A minibinder for the Paenibacillus phosphoesterase HXTX

This site on the Paenibacillus phosphoesterase HXTX mixes several kinds of chemistry. Histidines, threonines and arginines form a polar region, phenylalanines and aliphatic residues offer a greasy surface, and the surrounding loops and helix carry both acids and bases. A binder has to cover the nonpolar groups without stripping water from charges that it cannot pair. The design here is a 68-residue minibinder that meets the site with an acidic N-terminal loop and two helices.

Target sequence: MEFFFGIVPEGDIYEKVMNVREKYKYLDGSDPHITVKASCGLTEDMNWFPACRKVISGFRDLQITVGGPRYFGDKDVLYLDVQSDELIELHKQLVSVFKPNEESIKKCFELELYKPHITVARKSRLSEATIEEMRKDILLDFENNHTFSVSTVSLFYRANKTEKYRIKEDIKSM

Starting binder: QLDFDDDDEDFREKLYRRGKRFVEQFLRDNFGSELSSSSSSDSAVRARISRAADRALFQYLADYLSAN

Structure prediction before any mutation:
């Protein structure tokens, strides 16, 4: 069983990502989400969950700003940029529950390597030319930033790598 | 068929492995003589190489995330 903590984007952002994916037949990806805490330290026994719930329940509503499409690497990942100082702070507090070593931080891109984003598409599933066309299309929807408030962080889980992630638990803020 | 759940988790693992391979080449390029000589057993030399490797890996991953 594998876990991560994430935020489900507001419905119009979610729909814009799904629409461009449908147009270009990118249907195999995980549902649109913003990762808050990656899988490092999230063991199957869930001994960490009470502490993580307490951290999440202690924050106030987050203001999330979603910007236009960008790439990681050499067009390896098309993503929507996410900006939120409160989200960065929540991420750091969640990660601190696990007291990670430097290797864990690097493997999961946490703390100073944390870059909040919404993945649109990956080159491993589509040609570079197709992803560039996706970028051009979704850019029209994100010429202006979108800001929304978040009061729920979800625990996502899957039984194994052949299954899609689904929500196991919703945790409301203060 | 296809591994349709191959997303952020597998991507991070693959990118981390790419970073490690980059660092191996970086060390050969910048510390090759120290790695191939008996000086590689010196604890001060090993500590310096280890810190350089850690910084190089961090910078590689950070640069990757800074791409447009």
């Amino acid at each position: 069983m594998e876990f991560f903590f994430g935020i489900v984007p507001e419905g119009d952002i979610y729909e814009k990502v799904m629409n461009v994916r449908e147009k270009y037949k990118y249907l195999d990806g995980s549902d649109p989400h913003i990762t808050v805490k990656a899988s490092c330290g999230l063991t199957e026994d869930m001994n960490w969950f009470p502490a993580c719930r307490k951290v999440i329940s202690g924050f106030r509503d987050l203001q999330i700003t979603v910007g236009g499409p960008r790439y990681f690497g050499d067009k390896d990942v098309l993503y929507l940029d996410v900006q939120s100082d409160e989200l960065i702070e929540l991420h750091k507090q969640l990660v601190s529950v696990f007291k990670p070593n430097e290797e864990s931080i690097k493997k999961c891109f946490e703390l100073e390597l944390y870059k909040p984003h919404i993945t649109v598409a990956r080159k491993s599933r589509l040609s570079e030319a197709t992803i560039e066309e996706m970028r051009k299309d979704i850019l029209l929807d994100f010429e202006n930033n979108h800001t929304f408030s978040v009061s729920t962080v979800s625990l996502f889980y899957r039984a194994n790598k052949t299954e899609k992630y689904r929500i196991k638990e919703d945790i409301k803020s203060m | 068929q296809l591994d349709f759940d191959d997303d952020d988790e597998d991507f991070r693992e693959k990118l981390y492995r790419r970073g490690k391979r980059f660092v191996e080449q970086f060390l050969r390029d910048n510390f090759g003589s120290e790695l191939s000589s008996s000086s590689s057993s010196d604890s001060a030399v090993r500590a310096r190489i280890s810190r350089a490797a850690d910084r190089a890996l961090f910078q590689y991953l950070a640069d990757y995330l800074s791409a447009n």

All structures and binding outcomes here are computational estimates, and none has been measured. Each trial makes substitutions in the best binder so far, called the reference, and is compared with it.

Trial 1 is L15I + D54S. Binder L15, in the first helix, rests on target F109, while D54, in the second, sits near the like-charged target E102. Predicted affinity increases, and the variant becomes the reference. I15 keeps the F109 contact, and S54 hydrogen-bonds to target E102 and K106. Trading repulsion for hydrogen bonds is a likely explanation, although the two substitutions are not separated.

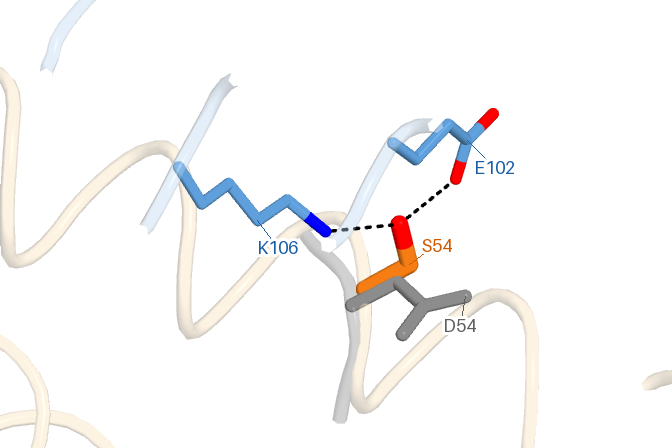
D54S beside target E102 and K106, with the old side chain gray, the new one orange and target residues blue. The close-ups each come from a single predicted structure, whose polar contacts are dashed; the text counts only contacts that most of the models share.

In trial 2, D3T + E9T replaces two acids. Binder D3 lies against target S124, and E9 hydrogen-bonds to target S39 close to the acidic E2. Predicted affinity is about the same, so the reference stays. T3 only grazes target D28, and T9 bonds to target Y165. Relief of repulsion may offset the lost contacts.

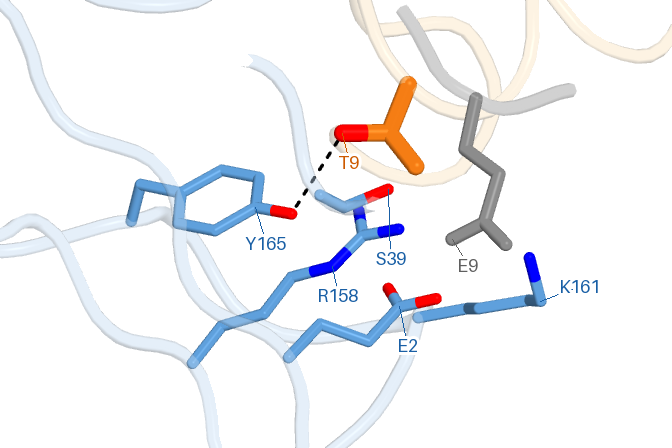
E9T with target E2, S39 and Y165.

Trial 3, D5L + I15L, alters a loop aspartate that brushes target D28 and S30 and restores the original leucine over target F109. There is little change in predicted affinity, and neither substitution is kept. L5 finds no steady partner, while L15 still meets F109, suggesting that either aliphatic isomer serves there.

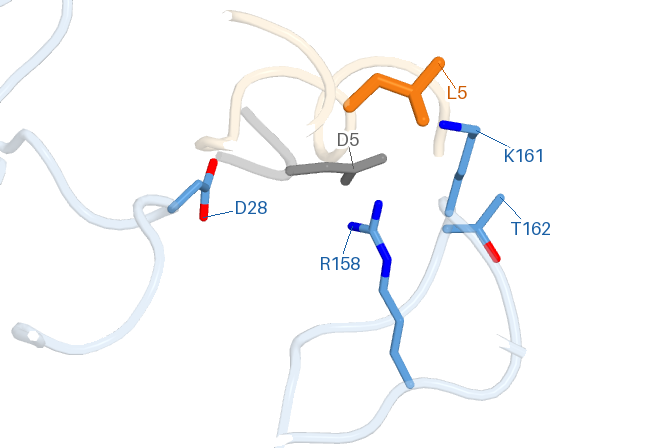
D5L with target D28, R158, K161 and T162.

Trial 4 makes D7S + A67G. Binder D7 forms a salt bridge with target R158 and a backbone hydrogen bond to R122, while A67, near the binder's C terminus, touches target R70. Predicted affinity increases, and both are carried forward. S7 hydrogen-bonds to R158 and fits against target G29 and Y165, binder D6 takes over the bond to R122, and G67 skims target G73. A small neutral residue may let this very acidic loop settle better, though the glycine could also contribute.

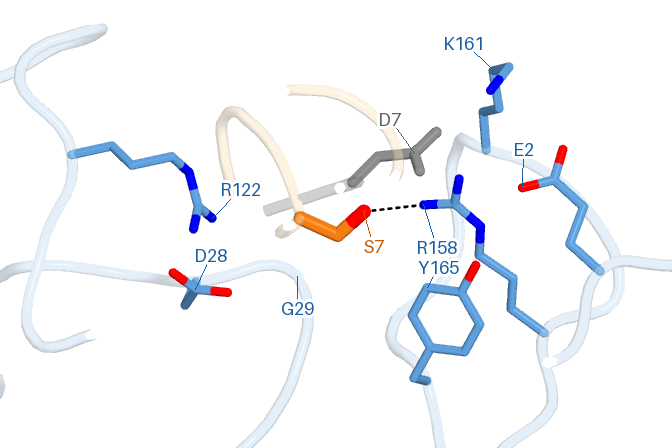
D7S among target G29, R122, R158 and Y165.

Trial 5 is D5Q + I15N. In the current reference, binder D5 bonds to target S124 and touches R125, and binder I15 lies on target F109. The pair decreases predicted affinity. Q5 hardly reaches R125, and N15 remains against F109. A polar amide is probably a poorer partner for that ring than leucine or isoleucine, but the lost loop bond may matter too.

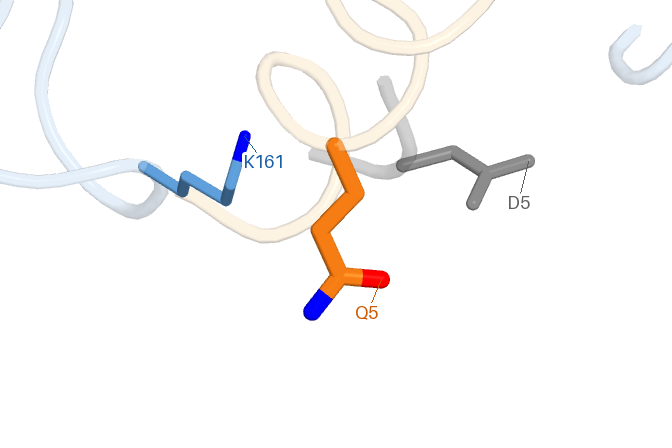
D5Q near target K161, with the old binder laid onto the new pose.

Trial 6 combines F4Y + R12V. Binder F4 nestles between target loop segments L27 to G29 and T162 to K164. Binder R12 hydrogen-bonds to target T35 and lies along A38, C108 and F109. Predicted affinity decreases. Of these partners, Y4 retains only T162 and V12 only F109. The added hydroxyl may not fit between the loops, and valine lacks arginine's reach, so either could be responsible.

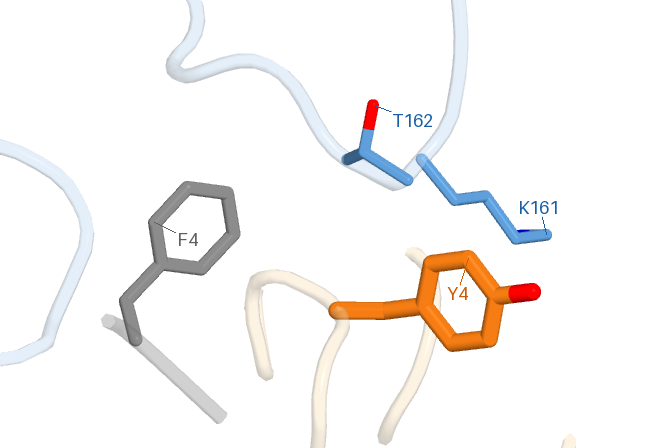
F4Y near target K161 and T162, with the old binder laid onto the new pose.

Trial 7, S7G + L61A, shortens two side chains. Binder S7 bonds to target R158, and L61, in the second helix, sits against target K106, F109 and L113. A large decrease in predicted affinity follows. G7 makes only glancing contacts, and A61 keeps F109 and L113 but no longer reaches K106. Losing a hydroxyl in the loop and nonpolar bulk in the helix plausibly loosens both regions.

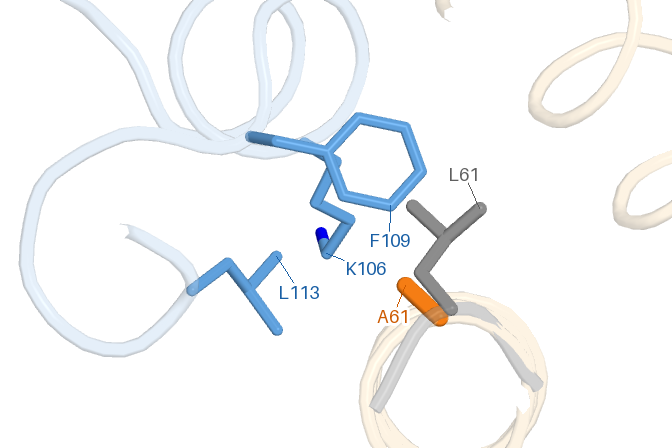
L61A facing target K106, F109 and L113.

Trial 8 makes D8Q + D10E at the start of the first helix. Binder D8 hydrogen-bonds to target H33 and T119 and pairs with R122, while binder D10 pairs with target R158 and K161, close to E2. Predicted affinity decreases. Q8 holds only H33, and E10 is barely in contact with K161. The loss of these salt bridges suggests that both the charge and its placement matter.

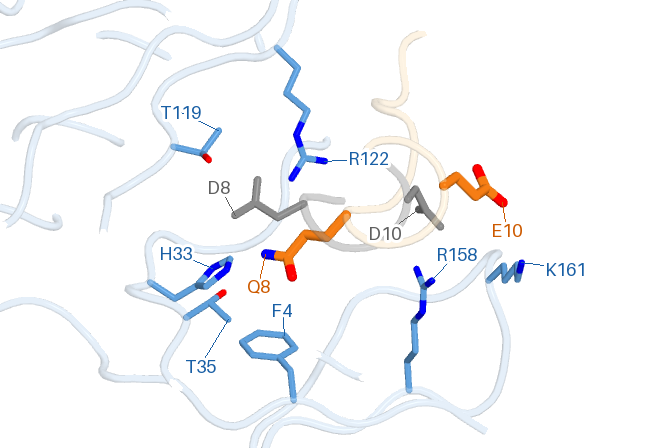
D8Q + D10E with target H33, T119, R122, R158 and K161.

Trial 9 changes three aromatics with F4Y + F11H + Y16L. Binder F4 lies between the two target loops, F11 covers target D76, V77 and R122, and Y16 bonds to target E103 while leaning on K106 and K107. Predicted affinity decreases sharply. Y4 is left with faint contacts, H11 loses D76, and L16 touches only K107. Reduced packing at several points is the likely cause, with the shares unknown.

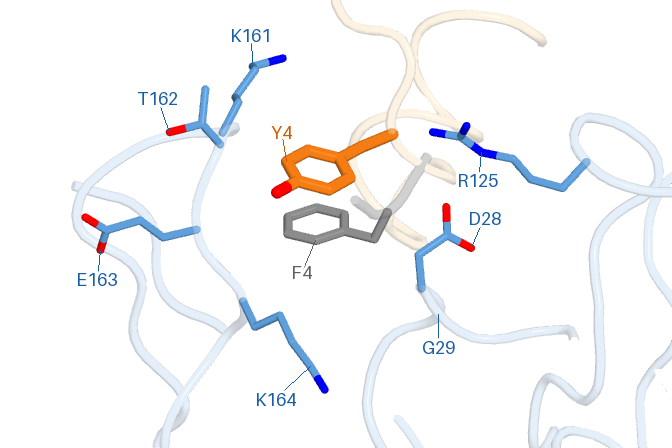
F4Y with target D28, G29, R125 and K161 to K164.

Trial 10 is D5L + E9Q + Y64W. Binder D5 contacts target S124 and R125, and E9 bonds to target S39 amid neighbours including A38 and Y165. Binder Y64 rests on target F72 and hydrogen-bonds to G73 and D76. Predicted affinity increases, and all three enter the reference. W64 preserves the tyrosine's contacts and extends to target V77 and F109, while Q9 still bonds to S39. L5 now lies along target T162 to K164, its backbone bonded to R158 and K161, as binder F4 withdraws from that loop. The larger ring and the rearranged loop may both help. D5L made no such contacts in trial 3, so its role seems to depend on its surroundings.

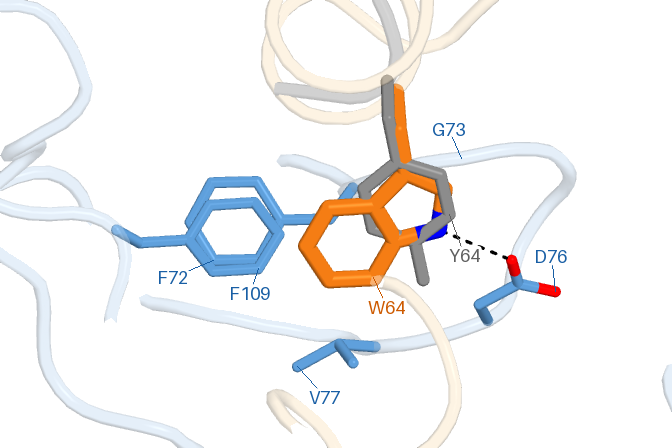
Y64W with target F72, G73, D76, V77 and F109.

Trial 11, L5V + L61W, replaces the leucine along target T162 to K164 and the one against target K106, F109 and L113. The decrease in predicted affinity is large. Both new residues keep the same partners, so their contacts do not explain it. Elsewhere, binder S7 and D8 lose bonds to target R158 and H33, respectively, perhaps because the bulky tryptophan shifts the binder.

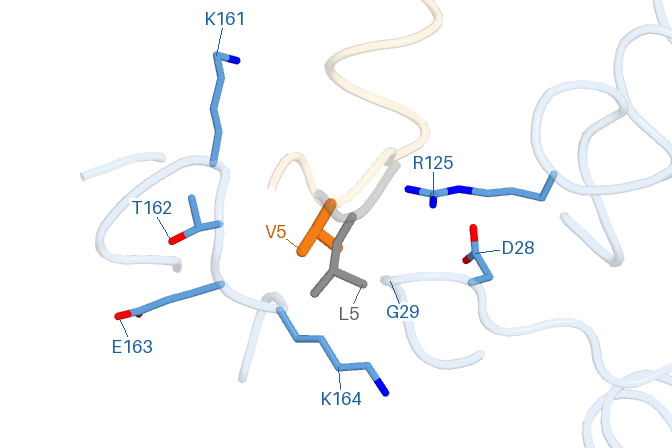
L5V with target D28, G29, R125 and K161 to K164.

Trial 12 brings together D3N + R18Y + L57P. Binder D3 grazes target K161, R18 forms a salt bridge with target D76, and L57 leans on target K106. Predicted affinity decreases greatly. The variant cannot be placed reliably on the target, so its contacts are unknown. Proline may disrupt the second helix, and tyrosine cannot supply arginine's charge.

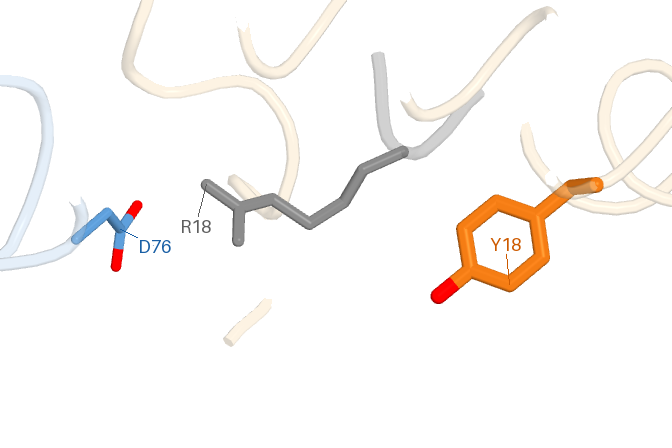
R18Y near target D76, with the variant laid onto the earlier design's pose.

Trial 13 is Y16D + F58V. Binder Y16 lies across target K106 and K107, and F58 covers target E112 and L113. Predicted affinity decreases steeply, and the modelled complex is too uncertain to assign new contacts. Removing a broad ring from each helix probably takes away surface that helps seat the binder.

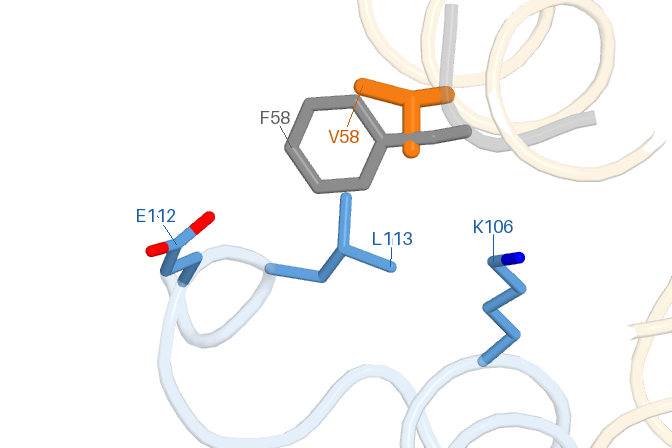
F58V near target K106, E112 and L113, with the variant laid onto the earlier design's pose.

Trial 14, L61Y + L65H, changes leucines one helical turn apart. Both touch target F109 and L113, with L61 also on target K106 and L65 on target F72. The result is a large decrease in predicted affinity. Y61 keeps its neighbours and adds a bond to the K106 backbone, but H65 leaves F109 and L113, touching F72 and target K115. Binder L5 also loses its backbone bonds. Polar rings appear to suit this greasy patch less well than leucines.

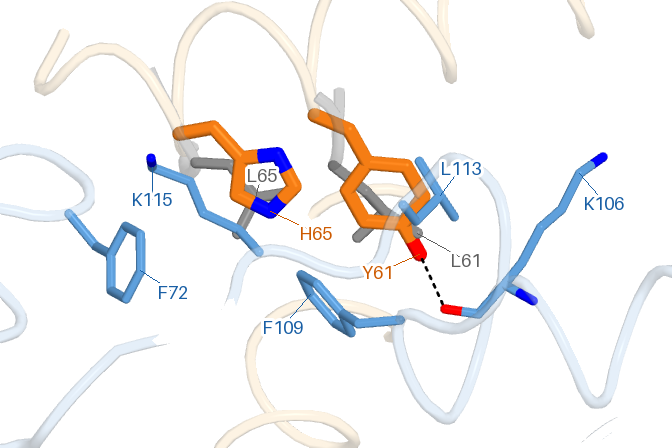
L61Y + L65H with target F72, K106, F109, L113 and K115.

In trial 15, L5D + L65Y returns aspartate to the position along target T162 to K164 and replaces the leucine on target F72, F109 and L113. Predicted affinity decreases markedly. D5 abandons that loop for a salt bridge with target R122, while Y65 keeps the leucine's partners and adds target K115. The new contacts may fail to repay the displaced loop, or tyrosine may crowd the patch.

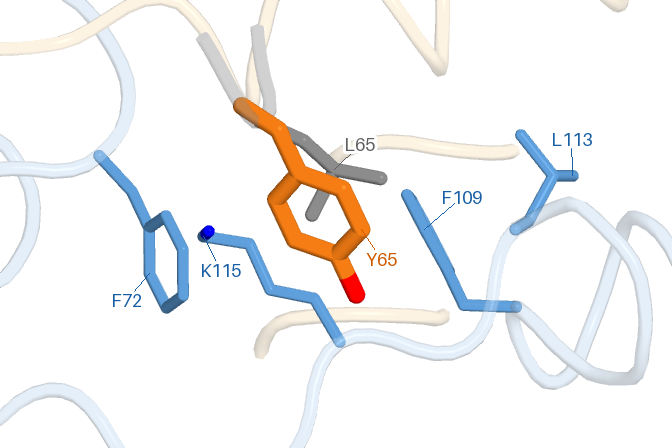
L65Y with target F72, F109, L113 and K115.

Trial 16 makes F4H + L61M. Binder F4 now only brushes target R125, K161 and T162, while L61 sits on target K106, F109 and L113. Predicted affinity decreases. H4 touches target K164, which binder L5 loses along with its backbone bond to K161, and M61 keeps the leucine's partners. Competition within the loop or methionine's greater flexibility could account for the result.

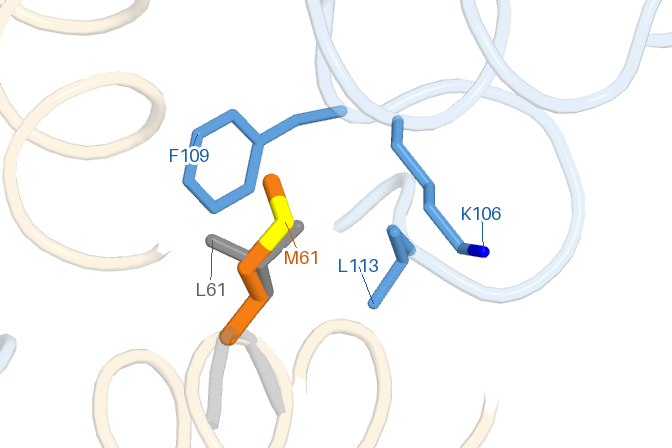
L61M against target K106, F109 and L113.

Trial 17 is R18E + S33V, both in the first helix. Binder R18 pairs with target D76, and S33 has no steady contact with the target. This pair decreases predicted affinity. Neither new residue engages the target, and binder L5 loses part of its hold. Replacing a salt bridge with a like charge is the simplest explanation, though an effect of V33 is not excluded.

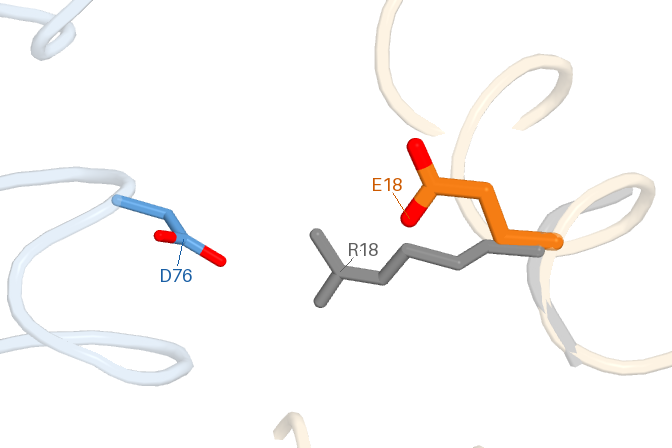
R18E beside target D76.

The best design overall is the reference from trial 10, which carries D5L + D7S + E9Q + L15I + D54S + Y64W + A67G. Its predicted affinity is far higher than that of the starting binder, and its interface is modelled with confidence.

Final binder: QLDFLDSDQDFREKIYRRGKRFVEQFLRDNFGSELSSSSSSDSAVRARISRAASRALFQYLADWLSGN

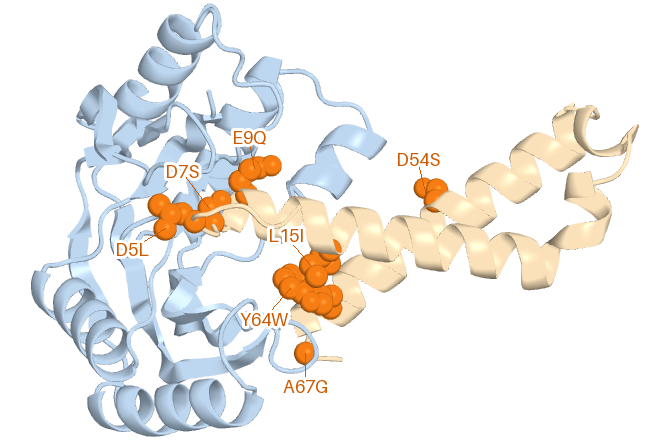
The final complex, with the target pale blue, the binder pale orange and side chains that differ from the start as orange spheres.

The predictions favor a binder that covers target F72, V77, F109 and L113 with closely fitted nonpolar side chains: leucine or isoleucine at binder position 15, leucines at 61 and 65, and tryptophan at 64. Binder F11, Y16, L57, F58 and the long side chain of R12 extend this surface. On the polar side, they favor aspartate at 8 for target H33, T119 and R122, aspartate at 10 for target R158 and K161, and arginine at 18 for target D76. Neutral hydrogen-bonding residues suit binder positions 7, 9 and 54, and leucine suits position 5 when it can lie along target T162 to K164.

Because every trial changes several residues, these preferences are inferences from combinations. Within that limit, the predictions argue against resizing or reshaping binder L61, putting polar groups at 15 or 65, trimming R12, Y16 or F58, placing tyrosine at 4, introducing proline into the second helix, or giving up the salt bridges at 8, 10 and 18.